Mutations in an antibody Fv against a bacterial lyase domain protein

The target was a bacterial lyase domain protein: MIDRYSNPEISKIWELENKFEIWKEIEILACEIRMKRGEVPQEDFQEIKSKAKFNVDEILEIESKVHHDVIAFLTNMNSYIGPAGRHVHYGLTSSDIGDTALCVQMVQAMDLILKKRTR

The starting Fv, numbered sequentially along each chain, was: VH: QVQLVQSGAEVKKPGASVKVSCKASGYTFTDYFMNWMRQAPGQGLEWMGWINTDSGNTTYADKFQGRVTFTLDTSISTAYMELSRLRSDDTAVYYCARPTGDPGFLLSGFEIWGQGTLVTVSS VL: DVVMTQSPLSLPVTLGQPASISCRSSQSRKKKPKSWYLHWYLQKPGQSPQLLIYYVSDRASGVPDRFSGSGSGTDFTLKISRVEAEDVGVYYCMQNSPSSSTFGQGTKLEIK

All structures and binding effects described here were computed with a model, and none was measured.

1. The first variant carried VH N57->W, and its predicted effect was positive. In the starting design, this CDR-H2 asparagine rested against target H67. Tryptophan reached both H67 and V66, while nearby VH T59 gained a hydrogen bond to the backbone of target K65. The broad indole ring probably covered more of the surface where the target helix runs into a loop. This variant became the parent, the design against which the next was compared.

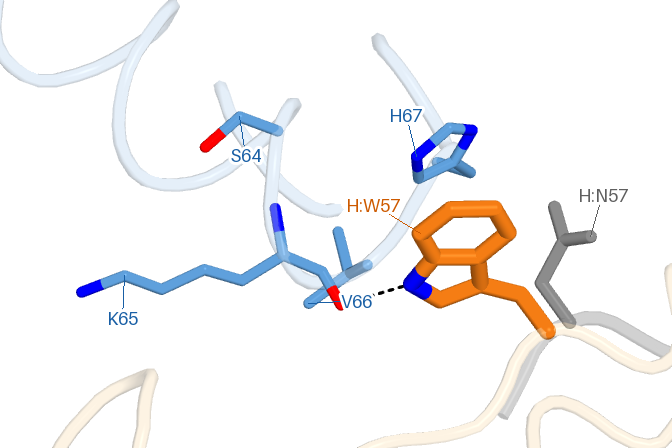
VH N57->W beside target S64, K65, V66 and H67, with the old side chain in gray, the new one in orange and target residues in blue. In every panel, a dashed line is a polar contact in that particular model; some don't hold up in repeat predictions, and the text doesn't count them.

2. With VH F105->Y/VL K34->S, predicted binding was reduced. In CDR-H3, the phenylalanine had no stable partner, whereas tyrosine lay against target I71. In CDR-L1, shortening lysine to serine removed a contact with target S79. VH F33 picked up target H68, but the VH T59 hydrogen bond disappeared. The new packing apparently did not repay these losses, though either mutation could have been responsible. The parent was kept.

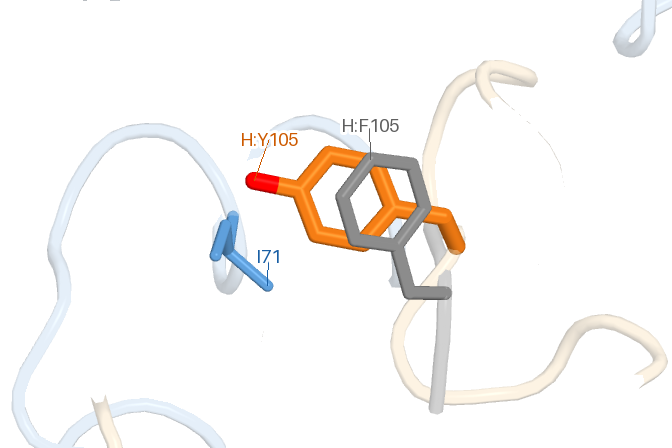
VH F105->Y with target I71.

3. VH P103->R was computed to be unfavorable. This CDR-H3 proline only grazed target H89. Arginine reached target P83, G85 and R86 and hydrogen-bonded to the P83 backbone, but it also brought its positive charge close to that of R86. Elsewhere, VH L106 lost target I71 and VH T59 lost its hydrogen bond. Charge repulsion, or the loss of proline's restraint on the loop, may have outweighed the added contacts. The mutation was dropped.

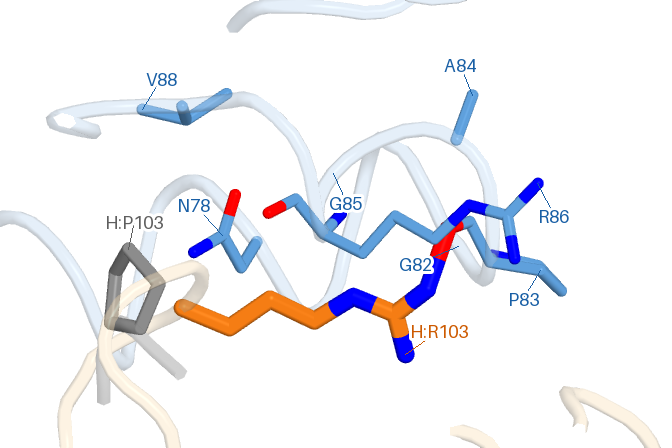
VH P103->R among target N78, G82, P83, A84, G85, R86 and V88.

4. VL Y37->L/VL D58->I gave a predicted gain. Both positions lay in the framework. The tyrosine had touched target S79 and hydrogen-bonded to its backbone, while leucine made no lasting contact. Isoleucine gave up the aspartate's salt bridge to target R86 but stayed against that residue. Meanwhile, VL W36 gained target N78 and VL Y54 gained R86. Exposed polar interactions compete with water, so nonpolar packing may have been worth more here. The pair was carried forward as the new parent.

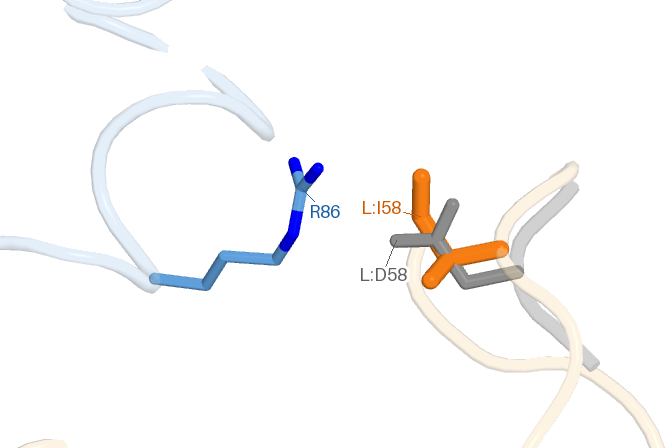
VL D58->I next to target R86.

5. Predicted binding improved with VH D102->P/VH F105->L, both in CDR-H3. The aspartate had only brushed target R86, and the phenylalanine had done the same with target N78. Proline now sat against target Y90 and leucine against R86, although VH L106 lost target V66. Proline may have steadied the loop, and leucine could suit the aliphatic stretch of the arginine side chain, but their contributions were not separated. Both mutations entered the parent.

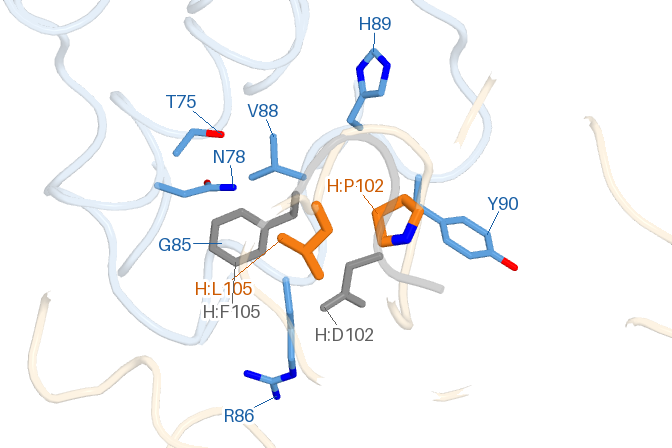
VH D102->P/VH F105->L with target T75, N78, G85, R86, V88, H89 and Y90.

6. VL Y55->F/VL P98->V made the Fv more likely to bind, by the model. In CDR-L2, removing the hydroxyl left the ring in contact with target P83 and R86. In CDR-L3, proline had touched target I62, and valine extended that contact to K65. A branched nonpolar side chain plausibly fitted well beside the isoleucine and the hydrocarbon part of the lysine, although the result belonged to the pair. This variant became the parent.

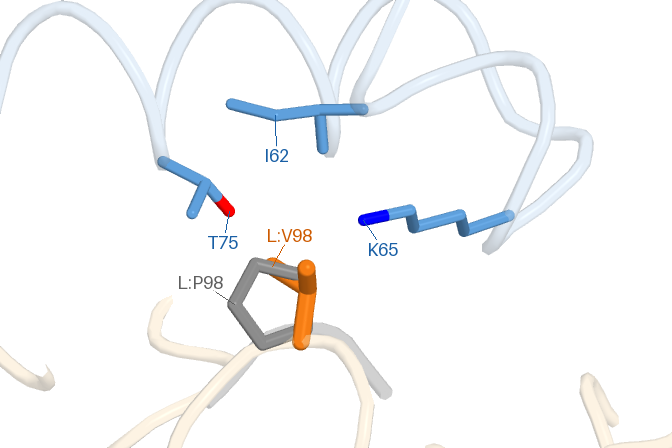
VL P98->V near target I62, K65 and T75.

7. The predicted effect of VH W57->L was negative. In this parent, the CDR-H2 tryptophan lay against target H67, while leucine touched both V66 and H67, so the contacts alone did not explain the loss. Tryptophan had now outperformed both a small polar residue and an aliphatic one, which suggested that a large, flat ring suited the surface near the histidine. The parent retained it.

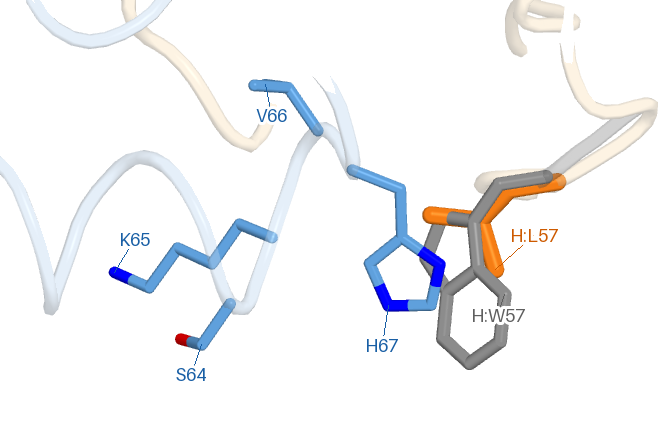
VH W57->L beside target S64, K65, V66 and H67.

8. VH L105->Y/VL I58->F produced a large predicted loss. Tyrosine in CDR-H3 gave up leucine's contact with target R86 and found no stable replacement. The framework phenylalanine kept R86 and added target P83. Although some packing appeared elsewhere, VH N52 lost its hydrogen bond to the target H67 backbone, and VH L107 left target T75. The bulkier rings may have crowded the space around R86 and disturbed the wider fit. Neither mutation was kept.

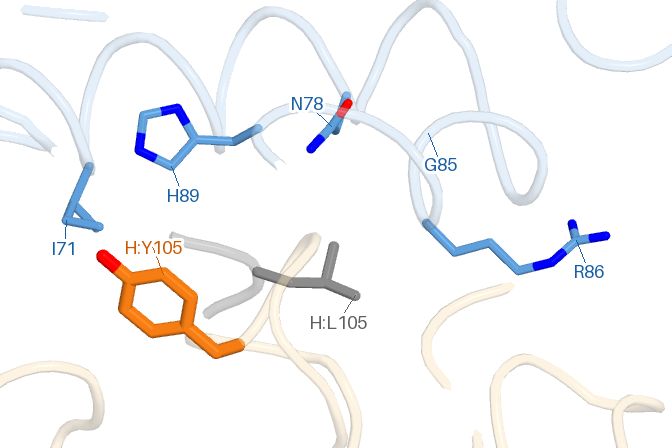
VH L105->Y with target I71, N78, G85, R86 and H89.

9. VH G104->P/VL W36->R was computed to be strongly unfavorable. The CDR-H3 glycine had skimmed target I71, L74 and T75, whereas proline met L74 and N78 and made a backbone hydrogen bond to N78. The framework tryptophan had covered target N78, S79, G82 and P83. Arginine instead hydrogen-bonded to the S79 backbone and approached the likewise positive target K51. The Fv shifted on the target, VH N52 lost its hydrogen bonds, and VH P102 left target Y90. Lost aromatic packing, repulsion and a constrained loop could each have contributed. The parent stood.

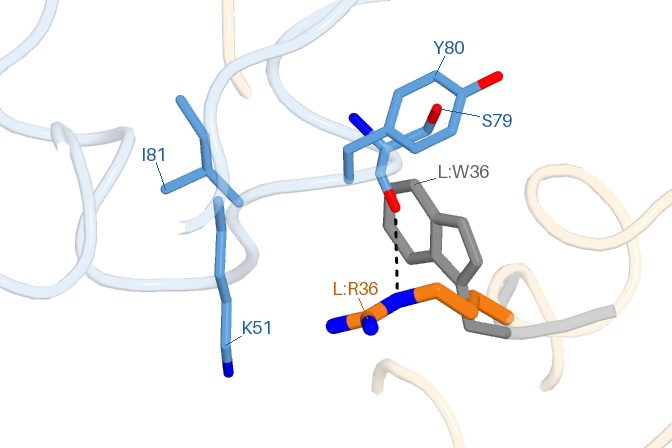
VL W36->R with target K51, S79, Y80 and I81, the old binder overlaid on the new pose.

10. Predicted binding was sharply reduced by VH N52->H/VL F55->V. In CDR-H2, asparagine had hydrogen-bonded to the backbone of target V66 and H67, while histidine leaned on H68 and I71. In CDR-L2, valine kept target P83 but fell short of R86. VH L105 also lost R86, and VH F33 lost V66. Both regions of the interface changed, so the cost could not be assigned to one mutation, and both were discarded.

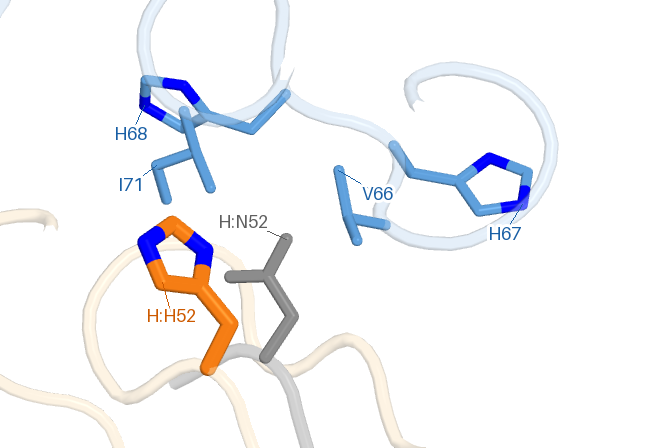
VH N52->H beside target V66, H67, H68 and I71.

11. VH N52->D left predicted binding essentially unchanged. Aspartate made only a glancing contact with target H68, and the hydrogen bonds to the V66 and H67 backbone vanished. VH F33 again lost target V66, while VL K34 gained target S79. Those hydrogen bonds therefore seemed dispensable, at least with a polar residue of similar size in place, and their loss alone was unlikely to explain variant 10. The parent kept its asparagine.

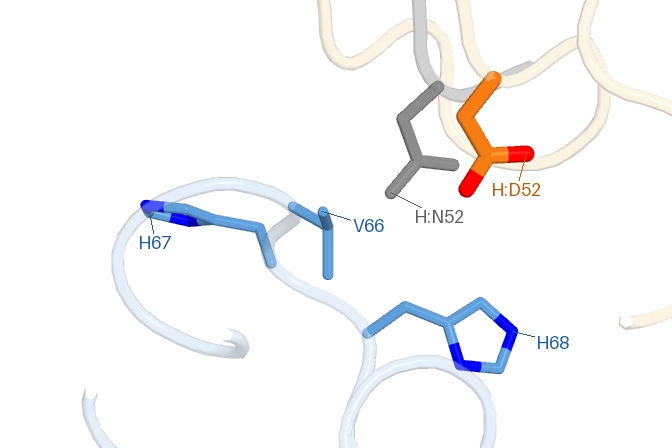
VH N52->D with target V66, H67 and H68.

12. The predicted effect of VH D54->S/VL F55->Y was about neutral. In CDR-H2, serine was as marginal a neighbor of target H68 as aspartate had been. In CDR-L2, the restored tyrosine contacted target P83 and R86 just as phenylalanine had. Either ring seemed acceptable, which hinted that VL V98 mattered more in variant 6, although it was never tested alone. The parent did not change.

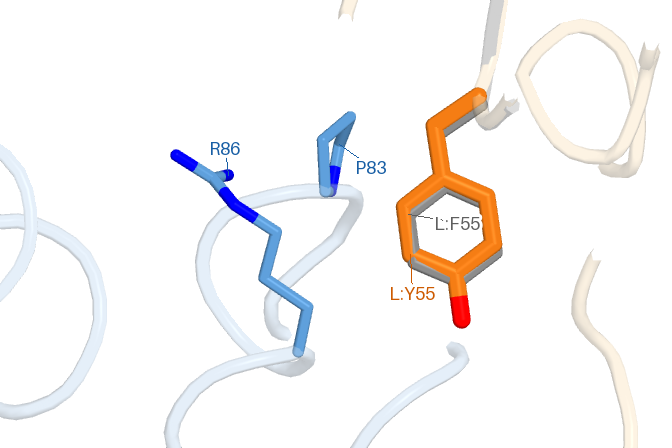
VL F55->Y next to target P83 and R86.

13. With VL Y54->W/VL F55->I, the Fv was much less likely to bind, by the model. At these adjacent CDR-L2 positions, tryptophan preserved the tyrosine's contact with target R86, but isoleucine held only P83 and lost R86. As in variant 10, a branched aliphatic residue at VL 55 accompanied a large loss. That pattern suggested a need for an aromatic ring there, although the bulk of the new tryptophan might also have hurt. The pair was set aside.

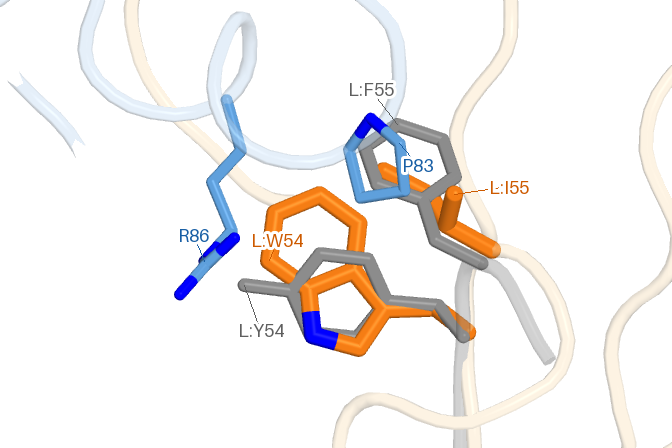
VL Y54->W/VL F55->I with target P83 and R86.

14. VH L106->W brought a large predicted loss. The CDR-H3 leucine had rested on target I71. Tryptophan kept that contact, added V66 and hydrogen-bonded to T75, and VH W50 and VH P103 gained packing too. However, neighboring VH L107 lost target T75. The contacts did not readily explain so large an effect, but the indole may have been too big to fit without distorting the loop. Leucine stayed in the parent.

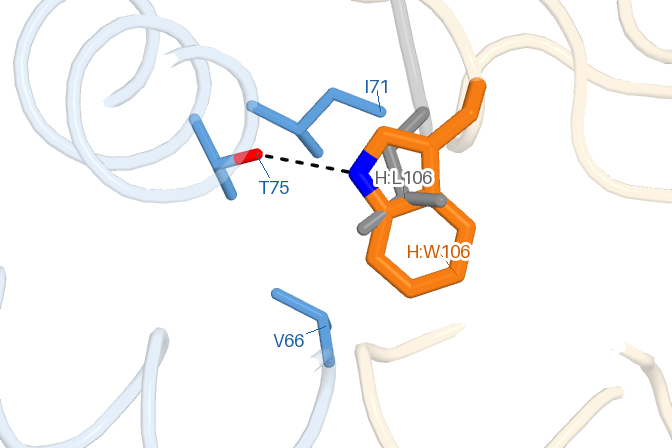
VH L106->W among target V66, I71 and T75.

15. VH N52->I/VH L107->Y was computed to be unfavorable. Isoleucine in CDR-H2 exchanged the hydrogen bonds to the target backbone for nonpolar contact with V66 and I71. Tyrosine in CDR-H3 sat on target T75, as leucine had. VH D54 gained a hydrogen bond to target H68 and VH L105 and L106 added packing, while VH F33 lost target V66. These changes gave no clear cause, though a nonpolar group beside the target backbone or extra bulk at T75 might have been costly. Neither mutation was adopted.

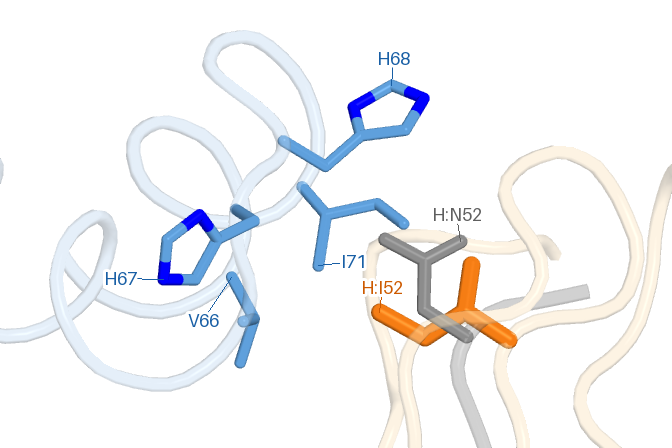
VH N52->I beside target V66, H67, H68 and I71.

The best design overall was variant 6, with predicted binding greatly improved over the start. It carried VH N57->W/D102->P/F105->L and VL Y37->L/Y55->F/D58->I/P98->V.

Its sequence was: VH: QVQLVQSGAEVKKPGASVKVSCKASGYTFTDYFMNWMRQAPGQGLEWMGWINTDSGWTTYADKFQGRVTFTLDTSISTAYMELSRLRSDDTAVYYCARPTGPPGLLLSGFEIWGQGTLVTVSS VL: DVVMTQSPLSLPVTLGQPASISCRSSQSRKKKPKSWLLHWYLQKPGQSPQLLIYFVSIRASGVPDRFSGSGSGTDFTLKISRVEAEDVGVYYCMQNSVSSSTFGQGTKLEIK

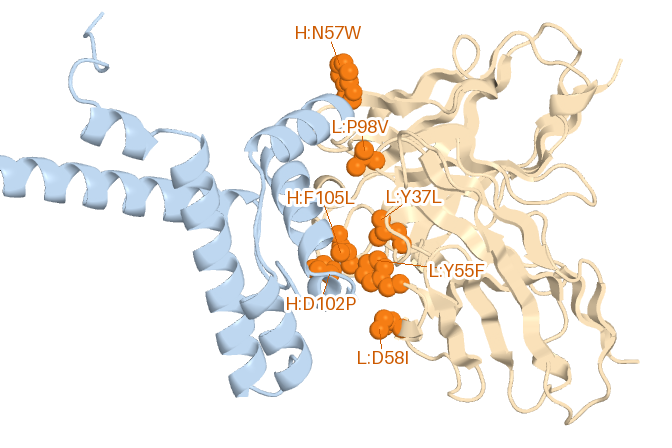
The final complex, with the target in pale blue, the binder in pale orange and side chains that differ from the start as orange spheres.

The predictions favored a binder that surrounded target R86 and its neighbors P83 and Y90 with uncharged, largely nonpolar side chains. These were proline at VH 102, leucine at VH 105, tyrosine at VL 54, isoleucine at VL 58, and phenylalanine or tyrosine at VL 55. Beside them, VL W36 covered the target surface from N78 to P83. Because these positions were changed in pairs, each individual preference remained an inference.

Across the rest of the site, the model favored tryptophan at VH 57 against target H67, leucines at VH 106 and 107 against I71 and T75, and probably valine at VL 98 against I62 and K65. VH F33 lay on target V66 and I71 but was never varied, and VH 52 accepted either asparagine or aspartate. The predictions argued against placing arginine near target R86 or K51, and against tyrosine at VH 105, tryptophan at VH 106, or a branched aliphatic residue at VL 55. In CDR-H3, they favored moderate nonpolar side chains over larger ones, even when the larger residue touched more of the target.